The surface covered here, on dihydroneopterin aldolase from Lecanorineae, is made of a helical face, an adjoining loop and nearby strands. The binder is a nanobody of 122 residues.

Target sequence: MPMDTISLRNFHMTAVIGPDAWNRPGKSQPILLTLKLLIDTTSAGTSDEIAHTFSYGQMCNDTTLLSDGHFRSIDELTTNLVGIALAKNWPGESLQISCVAPKALLRVEGGLGRDITLRKQWIESQTTRQQIWGWERHAWLVKKLKVACIIGVNPHERLEKQQVTINLEVVGAQGKDEEDGKEQNGEGKAPWATLVSRVCSVVERSEFQTLEALATLIARTCLEDFPIPQITVSTEKPSALTFVEGAGVEITRDRSFLNH

Starting nanobody: QVQLQESGGGLVQAGGSLRLSCAASGSTSDFDNMGWYRQAPGKEREFVATITSSGFAKYADSVKGRFTISRDNAKNTVYLQMNSLKPEDTAVYYCAVTLQTRGDTRYFTAYWGQGTQVTVSS

This is the structural model for those sequences.
């Protein structure tokens, strides 16, 4: 079914979202926001008028309220954004948020990403109806982690390290555990910086012949060492071919894999 | 389940001051953001000020330098000190809080007060 979309792509801002990549508190860092409001065509009459009245320019103006903000975490930033969307009665049936902090993690060239998909719903209580944005999907992303290791079958590949590019996507149905036990300034630092350091450690010491085996090691390491319900791992090694930027493997594993 | 109670509105002469208060109760989750919005007759609701749990405040350009938002996290109360009031500030002022619920069903929501009238006569 086709859906109409109102979007901002890569809205640039700065904000404090906890410690920076060097573990310095209170430091502002760049943030890239991509927002999409998805409109079901079954509500087409109102969506055309609302979309004309509520333009991407209006969405952008509303989003500037976050600029130079001080937040304890990316999740507090997103909570404030959703609050603005609710207060301004943003249209649509679904809100997709991509928040990228490109400078949040050392060695991670694409930075730390947070993807959230929300669905508009109504909840009735004893005396009121209340509009909510219910969680539909969310993920954390480690974008373009660069690690040098021995990888490949060819004799020359066994003698020299190659820089592997690793992408991680952590998707989970939320339990209370993800928010419980986290300190305010440690959320973006403790789980992700520690995870990245652990991945770097095991990859740097590895000597696999195949990217499939390397990706499997990374997935197992993340699932074993961190409270992650599911991870998608992408590994790429450099390509010498003029028309190919890289060749790689992408795998998805959940915790049932640990029983193998 | 969350209840918001605004107070402090009224009639004031231009150049005068008012202080609005909004107490929030009944939450099973921490409040993340508290703020003030206003709506004049025949106009769309507009943002006035917001403040995060860490105390970072943001203001609409039209009130910057004249209004000050603050919060008392122990009392779950947000305040708006309005100085140098102008007739253009006449509106119903609404308190809003934003929170993320915990438990089996997670969602984002906002709660609104009933509003308090502020009238600035020239």
């Amino acid at each position: 079914m086709p859906m109409d979309t109102i979007s901002l792509r890569n809205f640039h801002m700065t904000a404090v979202i906890g410690p920076d990549a060097w573990n310095r508190p209170g430091k502002s860092q760049p943030i890239l926001l991509t927002l999409k409001l998805l409109i079901d065509t079954t509500s087409a009459g109102t969506s055309d008028e609302i979309a004309h009245t509520f333009s991407y320019g209006q969405m952008c103006n509303d989003t500037t309220l976050l600029s130079d903000g001080h937040f304890r975490s990316i999740d507090e930033l997103t909570t404030n954004l959703v609050g603005i969307a609710l207060a301004k009665n943003w249209p649509g049936e679904s809100l997709q948020i991509s928040c990228v902090a490109p400078k949040a993690l050392l060695r991670v060239e694409g930075g730390l990403g947070r993807d959230i998909t929300l669905r508009k719903q109504w909840i009735e209580s004893q005396t009121t109806r209340q509009q909510i944005w219910g969680w539909e999907r969310h993920a954390w992303l480690v974008k373009k982690l660069k690690v040098a290791c021995i990888i490949g079958v060819n004799p020359h590949e066994r003698l020299e390290k190659q820089q592997v590019t690793i992408n991680l996507e952590v998707v989970g149905a939320q339990g209370k555990d993800e928010e419980d036990g986290k300190e305010q300034n440690g959320e973006g630092k403790a789980p992700w910086a520690t995870l990245v350091s652990r991945v770097c450690s095991v990859v740097e010491r590895s000597e696999f012949q195949t990217l499939e085996a390397l990706a499997t090691l990374i997935a197992r390491t993340c699932l074993e060492d961190f409270p992650i319900p599911q991870i998608t791992v992408s590994t790429e090694k450099p390509s010498a071919l003029t028309f190919v930027e890289g060749a790689g493997v992408e795998i998805t594993r959940d915790r049932s894999f640990l029983n193998h | 389940q969350v209840q918001l109670q605004e107070s402090g509105g009224g009639l004031v002469q231009a150049g005068g001051s008012l202080r609005l208060s909004c107490a929030a109760s009944g939450s099973t989750s921490d409040f993340d953001n508290m703020g003030w919005y206003r709506q004049a007759p025949g106009k769309e609701r507009e943002f006035v000020a917001t403040i995060t749990s860490s105390g970072f405040a943001k203001y609409a350009d039209s009130v910057k330098g004249r209004f000050t938002i603050s919060r008392d996290n122990a009392k779950n109360t947000v305040y708006l000190q309005m100085n140098s009031l102008k007739p253009e500030d006449t509106a119903v002022y609404y308190c809003a809080v934003t929170l993320q619920t915990r438990g089996d069903t997670r969602y984002f929501t906002a709660y609104w007060g009933q509003g308090t009238q502020v009238t600035v006569s020239s």

Numbering runs sequentially along each chain. The nanobody's CDR1 and CDR2 meet the target's Asp68–Arg72 loop and the helix beyond it, while CDR3 lies between that helix and the strand ending at Trp135. All structures and binding outcomes here are computed, and none has been checked by experiment. Each mutant is made from, and compared with, the best design so far, called the reference.

## Mutant 1: F108Y

Phe108 in CDR3 sits among the target's Thr79, Val82, Leu118 and Trp135, and its backbone hydrogen-bonds to that of Trp133. The F108Y mutant should bind more tightly, by prediction, and becomes the reference.

Tyrosine keeps all these contacts. Nearby, the binder's Thr109 gains contact with target Ile132, while its Gln100 leaves target Trp135. The ring still suits this largely hydrophobic pocket, but the contacts do not show what the hydroxyl adds.

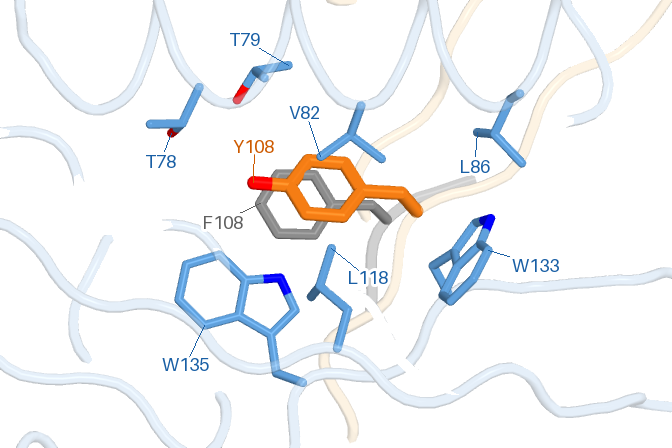
F108Y among target Thr79, Val82, Leu118 and Trp135, with the old side chain gray, the new one orange and target residues blue. Here and below, any dashes link polar atoms that lie close in one sampled model; the text follows the consensus of the predictions, so the two can differ.

## Mutant 2: F56L

Phe56 in CDR2 rests against His70 of the target's loop. With F56L, the predicted grip loosens.

Leucine touches target Gly69 instead. A branched side chain probably covers this loop less well than a flat ring does, so Phe56 stays.

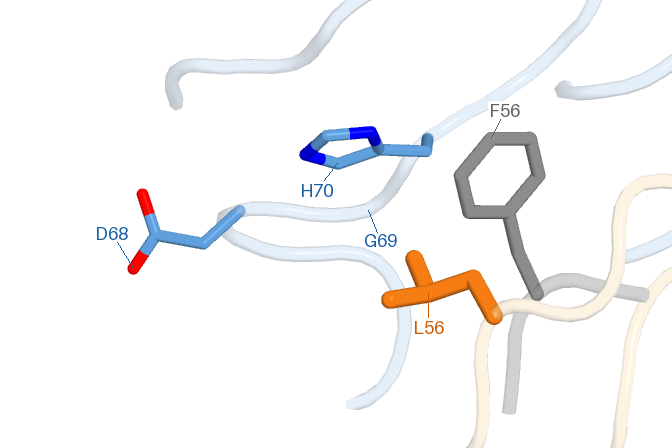
F56L beside target Asp68, Gly69 and His70.

## Mutant 3: R102H

Arg102 in CDR3 lies against the target's Glu179. The R102H mutant is predicted to bind about as well as the reference.

Histidine finds no lasting partner, which suggests that the arginine contact is worth little despite the opposite charges. The change is not kept.

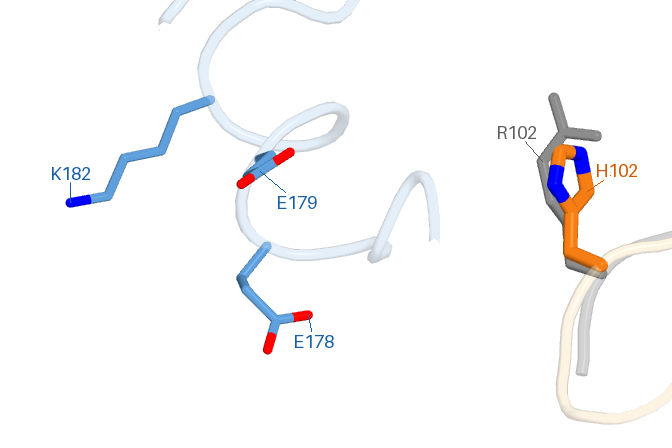
R102H near target Glu178, Glu179 and Lys182.

## Mutant 4: G103Y

Gly103 in CDR3 only grazes the target's Gly175 and Lys176. Predicted affinity is compromised by G103Y, and glycine stays.

The tyrosine makes no consistent contact with the target. The contacts do not explain the loss, though the loop may need glycine's backbone freedom.

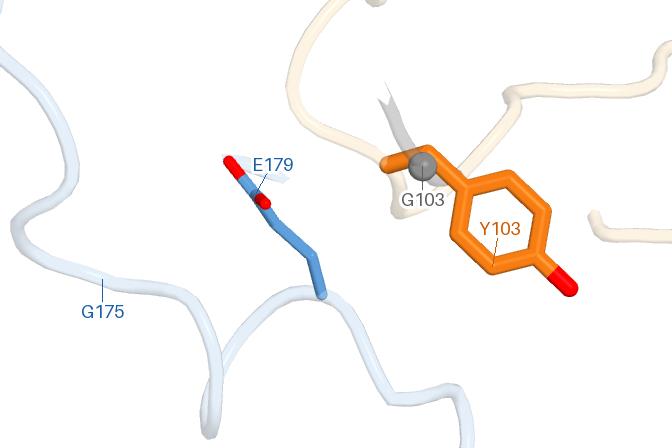
G103Y near target Gly175 and Glu179.

## Mutant 5: R106I/T109D/Y111H

In CDR3, Arg106 lies against target Trp135 and pairs with its backbone. Thr109 hydrogen-bonds to target Gln130 and the Gln131 backbone and touches Ile132, while Tyr111 leans on Gln130. With R106I/T109D/Y111H, the binder is expected to bind less strongly, and the set is dropped.

Ile106 preserves the Trp135 contacts, and His111 hydrogen-bonds to Gln130. Asp109, however, keeps only the Ile132 contact, and the binder's Ala110 loses its backbone bond to Gln130. Weaker attachment along this strand is a plausible cause, though no change is tested alone.

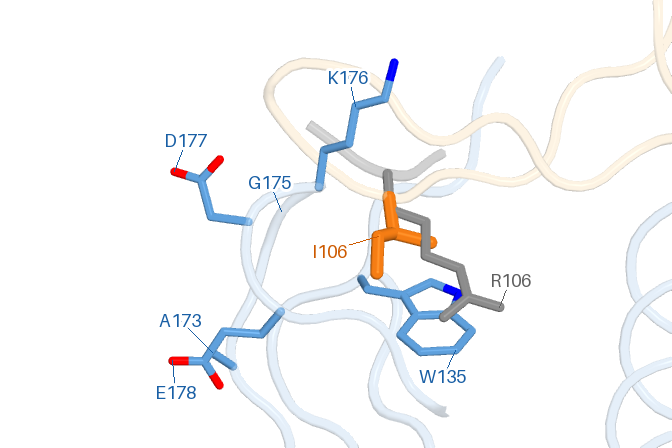
R106I with target Trp135 and the stretch from Ala173 to Glu178.

## Mutant 6: N33A/S54V/T105R

Asn33 in CDR1 only brushes target Asn80 in the reference, Ser54 in CDR2 touches target Arg72, and Thr105 in CDR3 has no regular partner. The N33A/S54V/T105R mutant should, by prediction, bind more tightly, and all three changes are carried forward.

Ala33 settles against Asn80, Val54 spans target His70 and Arg72, and Arg105 hydrogen-bonds to target Gln121. The binder's Asp32 gains a salt bridge to Arg72, and its Thr52 now touches target Phe71 and hydrogen-bonds to the His70 backbone. CDR1 and CDR2 appear to seat more closely, but the credit belongs to the set.

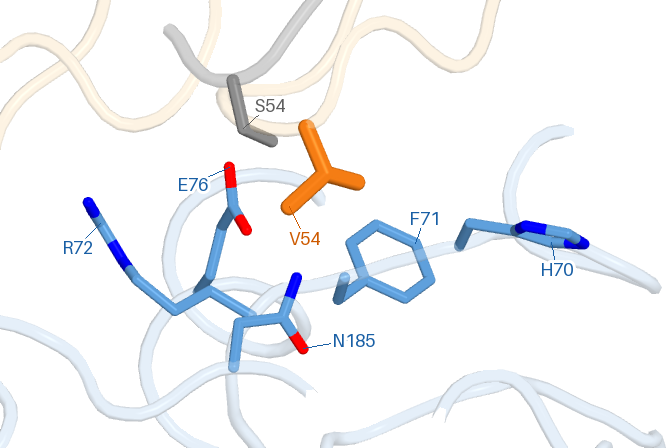
S54V beside target His70, Phe71, Arg72 and Glu76.

## Mutant 7: D30Y/D32K/Y108R

Asp30 in CDR1 has no stable contact. Asp32 pairs with target Arg72, lies against Glu76 and hydrogen-bonds to Thr79 and, through its backbone, Asn80. Tyr108 fills its pocket and, in this reference, also hydrogen-bonds to target Thr78. The modelled grip of D30Y/D32K/Y108R loosens drastically, and the set is discarded.

The mutant cannot be placed reliably on the target, so its contacts are unknown. Lysine would face the like charge of Arg72, and arginine would bring charge into a hydrophobic pocket. Either could be costly.

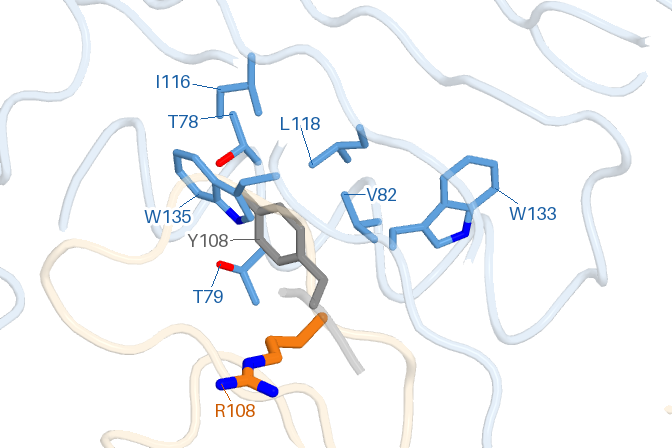
Y108R, laid onto the earlier design's pose, among target Thr78, Val82, Leu118 and Trp135.

## Mutant 8: D30G/D32T/T52R

Asp30 is free, Asp32 engages target Arg72 and the helix, and Thr52 meets target Phe71 and the His70 backbone. D30G/D32T/T52R is predicted to bind far less avidly than the reference and is not kept.

Gly30 touches nothing consistently, and Thr32 retains only target Thr79. Arg52 keeps threonine's contacts and adds a salt bridge to target Glu76, but the binder's Ser53 loses its hydrogen bonds to that glutamate, and Ala33 leaves target Asn80. The new ion pair seems a poor trade for the surrounding network.

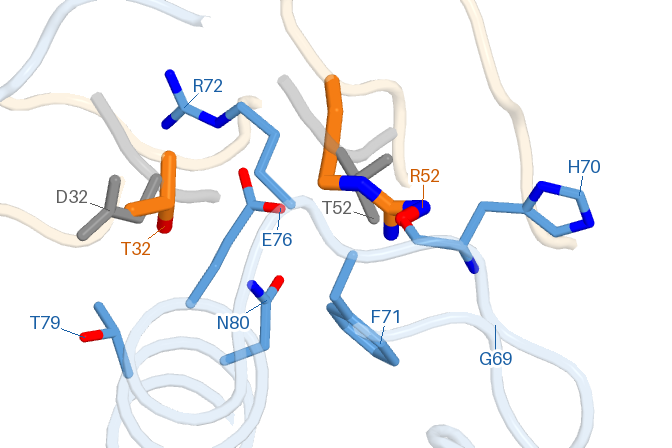
T52R and D32T with target His70, Phe71, Arg72, Glu76 and Thr79.

## Mutant 9: R105S

Arg105 hydrogen-bonds to the target's Gln121. Predicted affinity is essentially unaltered by R105S, and the reference stands.

Serine has no dependable contact. The binder's Phe31 picks up target Asp75 and Glu76, while Asp32 loses its Arg72 salt bridge and Thr79 contact. Arg105 is therefore unlikely to explain the gain in mutant 6, and even that salt bridge seems replaceable.

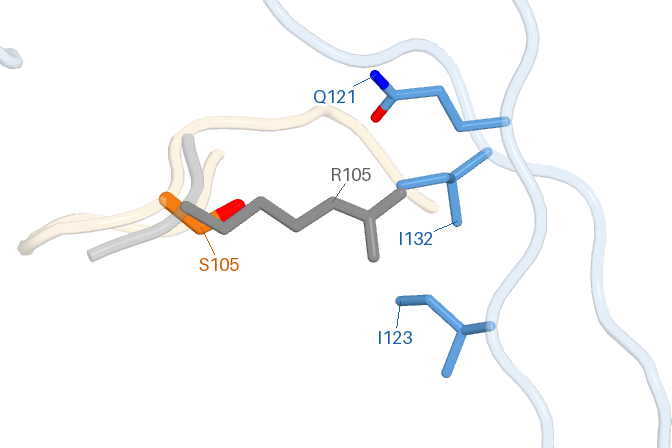
R105S near target Gln121, Ile123 and Ile132.

## Mutant 10: A110V

Ala110 in CDR3 touches Leu86 on the target's helix. Given A110V, the binder is expected to bind more strongly, and this becomes the reference.

Valine keeps the Leu86 contact and makes the backbone bond to target Gln130 seen earlier with alanine. The binder's Gln100 gains a hydrogen bond to target Thr79, and its Arg106 moves away from target Arg114. The extra methyl groups probably fill the space against leucine more completely.

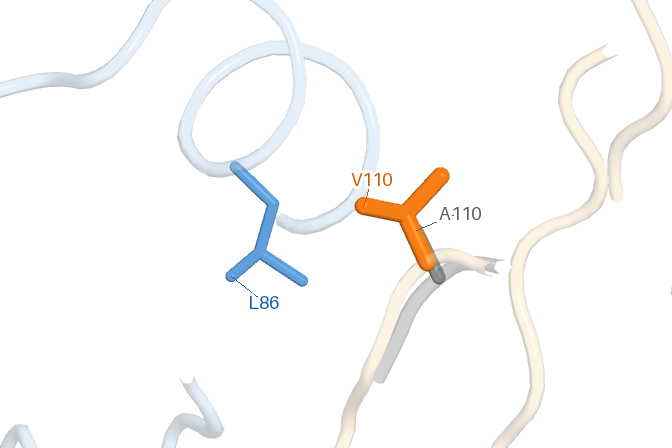
A110V against target Leu86.

## Mutant 11: D32I/T52I/F56P

Asp32 pairs with target Arg72 and lies along the helix, Thr52 holds the target's His70 backbone and touches Phe71, and Phe56 covers target Asp68, Gly69 and His70. The D32I/T52I/F56P mutant should bind far less tightly, according to the prediction, and is discarded.

Ile32 keeps only target Thr79. Ile52 touches Phe71 and target Asn80 but has no hydroxyl for His70, and Pro56 hardly reaches the loop. The binder's Ser53 and Ala33 lose contacts too. Removing polar anchors and the ring together probably unseats this side of the interface.

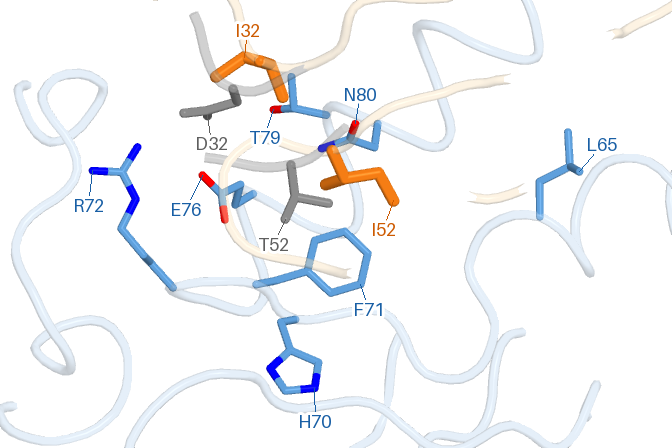
D32I and T52I with target His70, Phe71, Arg72, Thr79 and Asn80.

## Mutant 12: D104P

Asp104 in CDR3 skims the target's Gly175 and Lys176. With D104P, the predicted grip neither tightens nor loosens appreciably, and the change is not kept.

Proline just brushes Gly175, and the binder's Arg106 returns near target Arg114 without evident cost. Position 104 seems too peripheral for its charge to matter.

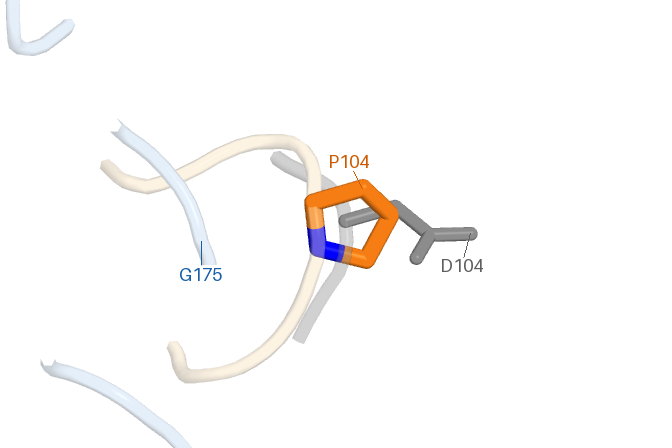
D104P near target Gly175.

## Mutant 13: F56Y

Phe56 lies across the target's Asp68, Gly69 and His70. The F56Y mutant is predicted to bind about as well as the reference, so phenylalanine stays.

Tyrosine keeps these contacts and adds a hydrogen bond to the Asp68 backbone, which may merely replace a bond to water. Taken with F56L, this suggests that the ring is what counts.

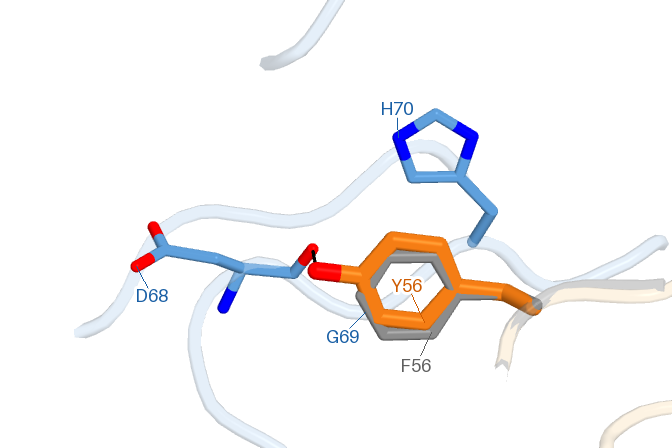
F56Y beside target Asp68, Gly69 and His70.

## Mutant 14: T50Q/V54D/T109L

Thr50 in CDR2 grazes target Asn80, Val54 rests on target His70, Phe71 and Arg72, and Thr109 hydrogen-bonds to target Gln130 and Gln131. Predicted affinity is severely compromised by T50Q/V54D/T109L, and the set is dropped.

Gln50 hydrogen-bonds to Asn80, but the binder's Asp32 loses its own bond there. Asp54 keeps only Arg72 and sits near the like charge of target Glu76. Leu109 touches target Ile132 and forfeits threonine's hydrogen bonds. Both the loop and the strand appear less well held, though their shares cannot be separated.

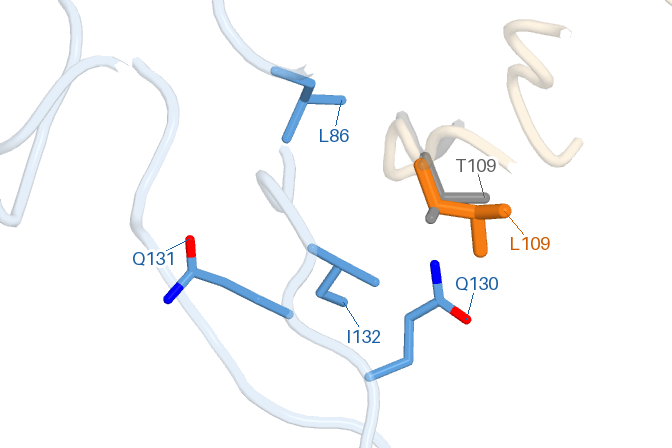
T109L with target Leu86, Gln130, Gln131 and Ile132.

## Mutant 15: D32V/D104Y/R105L

Asp32 engages target Arg72, Glu76, Thr79 and Asn80. Asp104 lightly touches target Gly175 and Lys176, and Arg105 now only skirts target Gln121 and its surroundings. Carrying D32V/D104Y/R105L, the binder is expected to bind less strongly, so the reference stands.

Val32 still touches Glu76 and Thr79 but loses the salt bridge and the backbone bond to Asn80, and the binder's Thr98 slips off Thr79. Tyr104 and Leu105 find no firm partners. Since those two positions tolerated other changes, D32V is the likeliest cause, though it is not isolated.

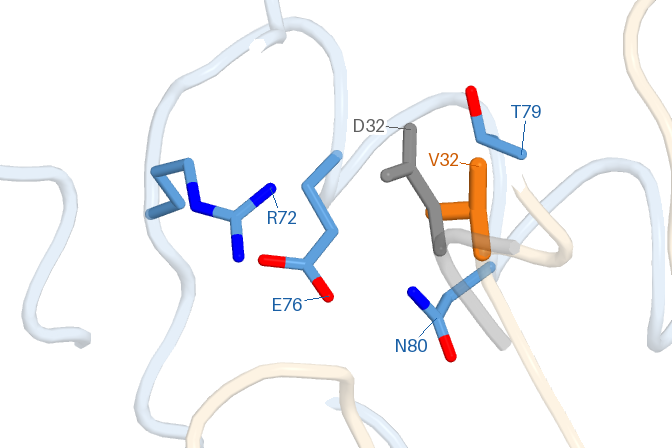
D32V with target Arg72, Glu76, Thr79 and Asn80.

## Mutant 16: Y111S

Tyr111, at the end of CDR3, leans on the target's Gln130. The Y111S mutant should, by prediction, bind about as well as the reference, and is not adopted.

Serine gives up the contact at no apparent cost. Unlike the ring at position 56, this one seems to contribute little.

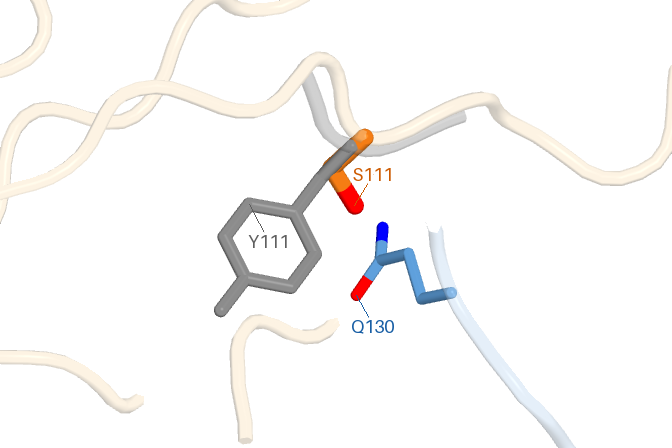
Y111S near target Gln130.

## Mutant 17: T98N

Thr98 in CDR3 sits against Thr79 and Gly83 of the target's helix. With T98N, the modelled grip loosens, and threonine stays.

Asparagine only grazes Gly83. Although the binder's Gln100 gains packing against Thr79, its Asp32 and Ala33 lose their hold on target Asn80, and Val54 leaves target Phe71. Compact threonine probably fits the flat patch at the glycine better, helping its neighbours stay seated.

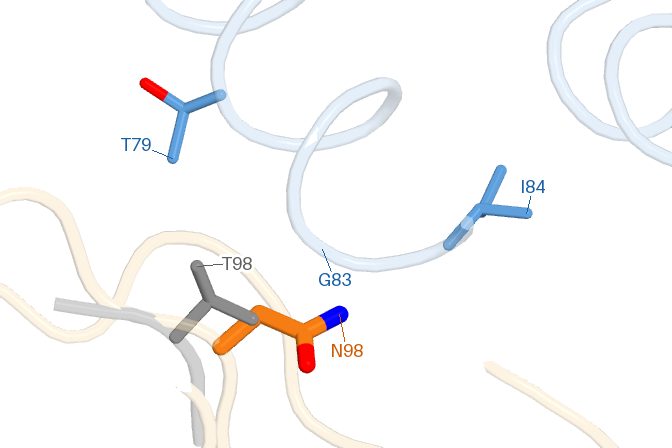
T98N with target Thr79, Gly83 and Ile84.

## What the target asks of a binder

The best design is mutant 10, which carries N33A/S54V/T105R/F108Y/A110V. Its interface is modelled with confidence, and it is predicted to bind far better than the starting nanobody.

Final sequence: QVQLQESGGGLVQAGGSLRLSCAASGSTSDFDAMGWYRQAPGKEREFVATITSVGFAKYADSVKGRFTISRDNAKNTVYLQMNSLKPEDTAVYYCAVTLQTRGDRRYYTVYWGQGTQVTVSS

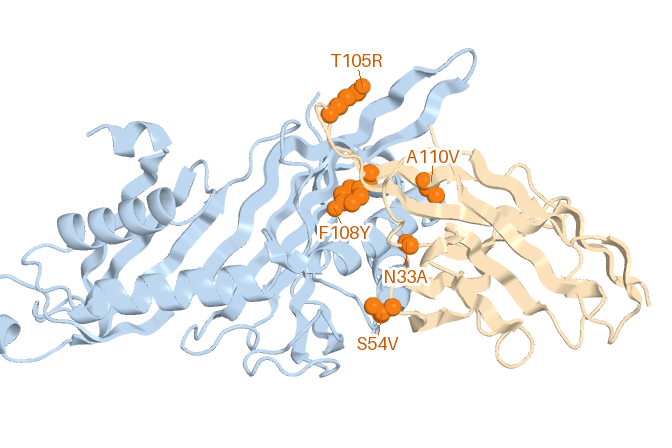
The final complex, with the target pale blue, the binder pale orange and side chains that differ from the start as orange spheres.

In CDR3, the predictions favor tyrosine at 108 in the pocket formed by target Thr79, Val82, Leu118 and Trp135, valine at 110 against target Leu86, threonine at 98 against the helix, and glycine at 103. Binder residues 106 and 108 pair with the target strand through their backbones, and Thr109 adds hydrogen bonds that aspartate and leucine do not reproduce.

At the target's Asp68–Arg72 loop and the adjoining helix, they favor an aromatic ring at binder position 56. They also favor Asp32, Ala33, Thr52, Ser53 and Val54 as a group of compact side chains that combine hydrogen bonding with close packing, although none of these is tested alone.

Binder positions 102, 104, 105 and 111 each tolerate the single change tried. The predictions argue against losing the ring at 56, adding bulk at 103 or placing asparagine at 98. With less certainty, because the changes come in sets, they also argue against replacing Asp32, Thr52 or Thr109, or putting charge at 54 or 108. A new hydrogen bond or salt bridge is a poor bargain here when it costs the fit of its neighbours.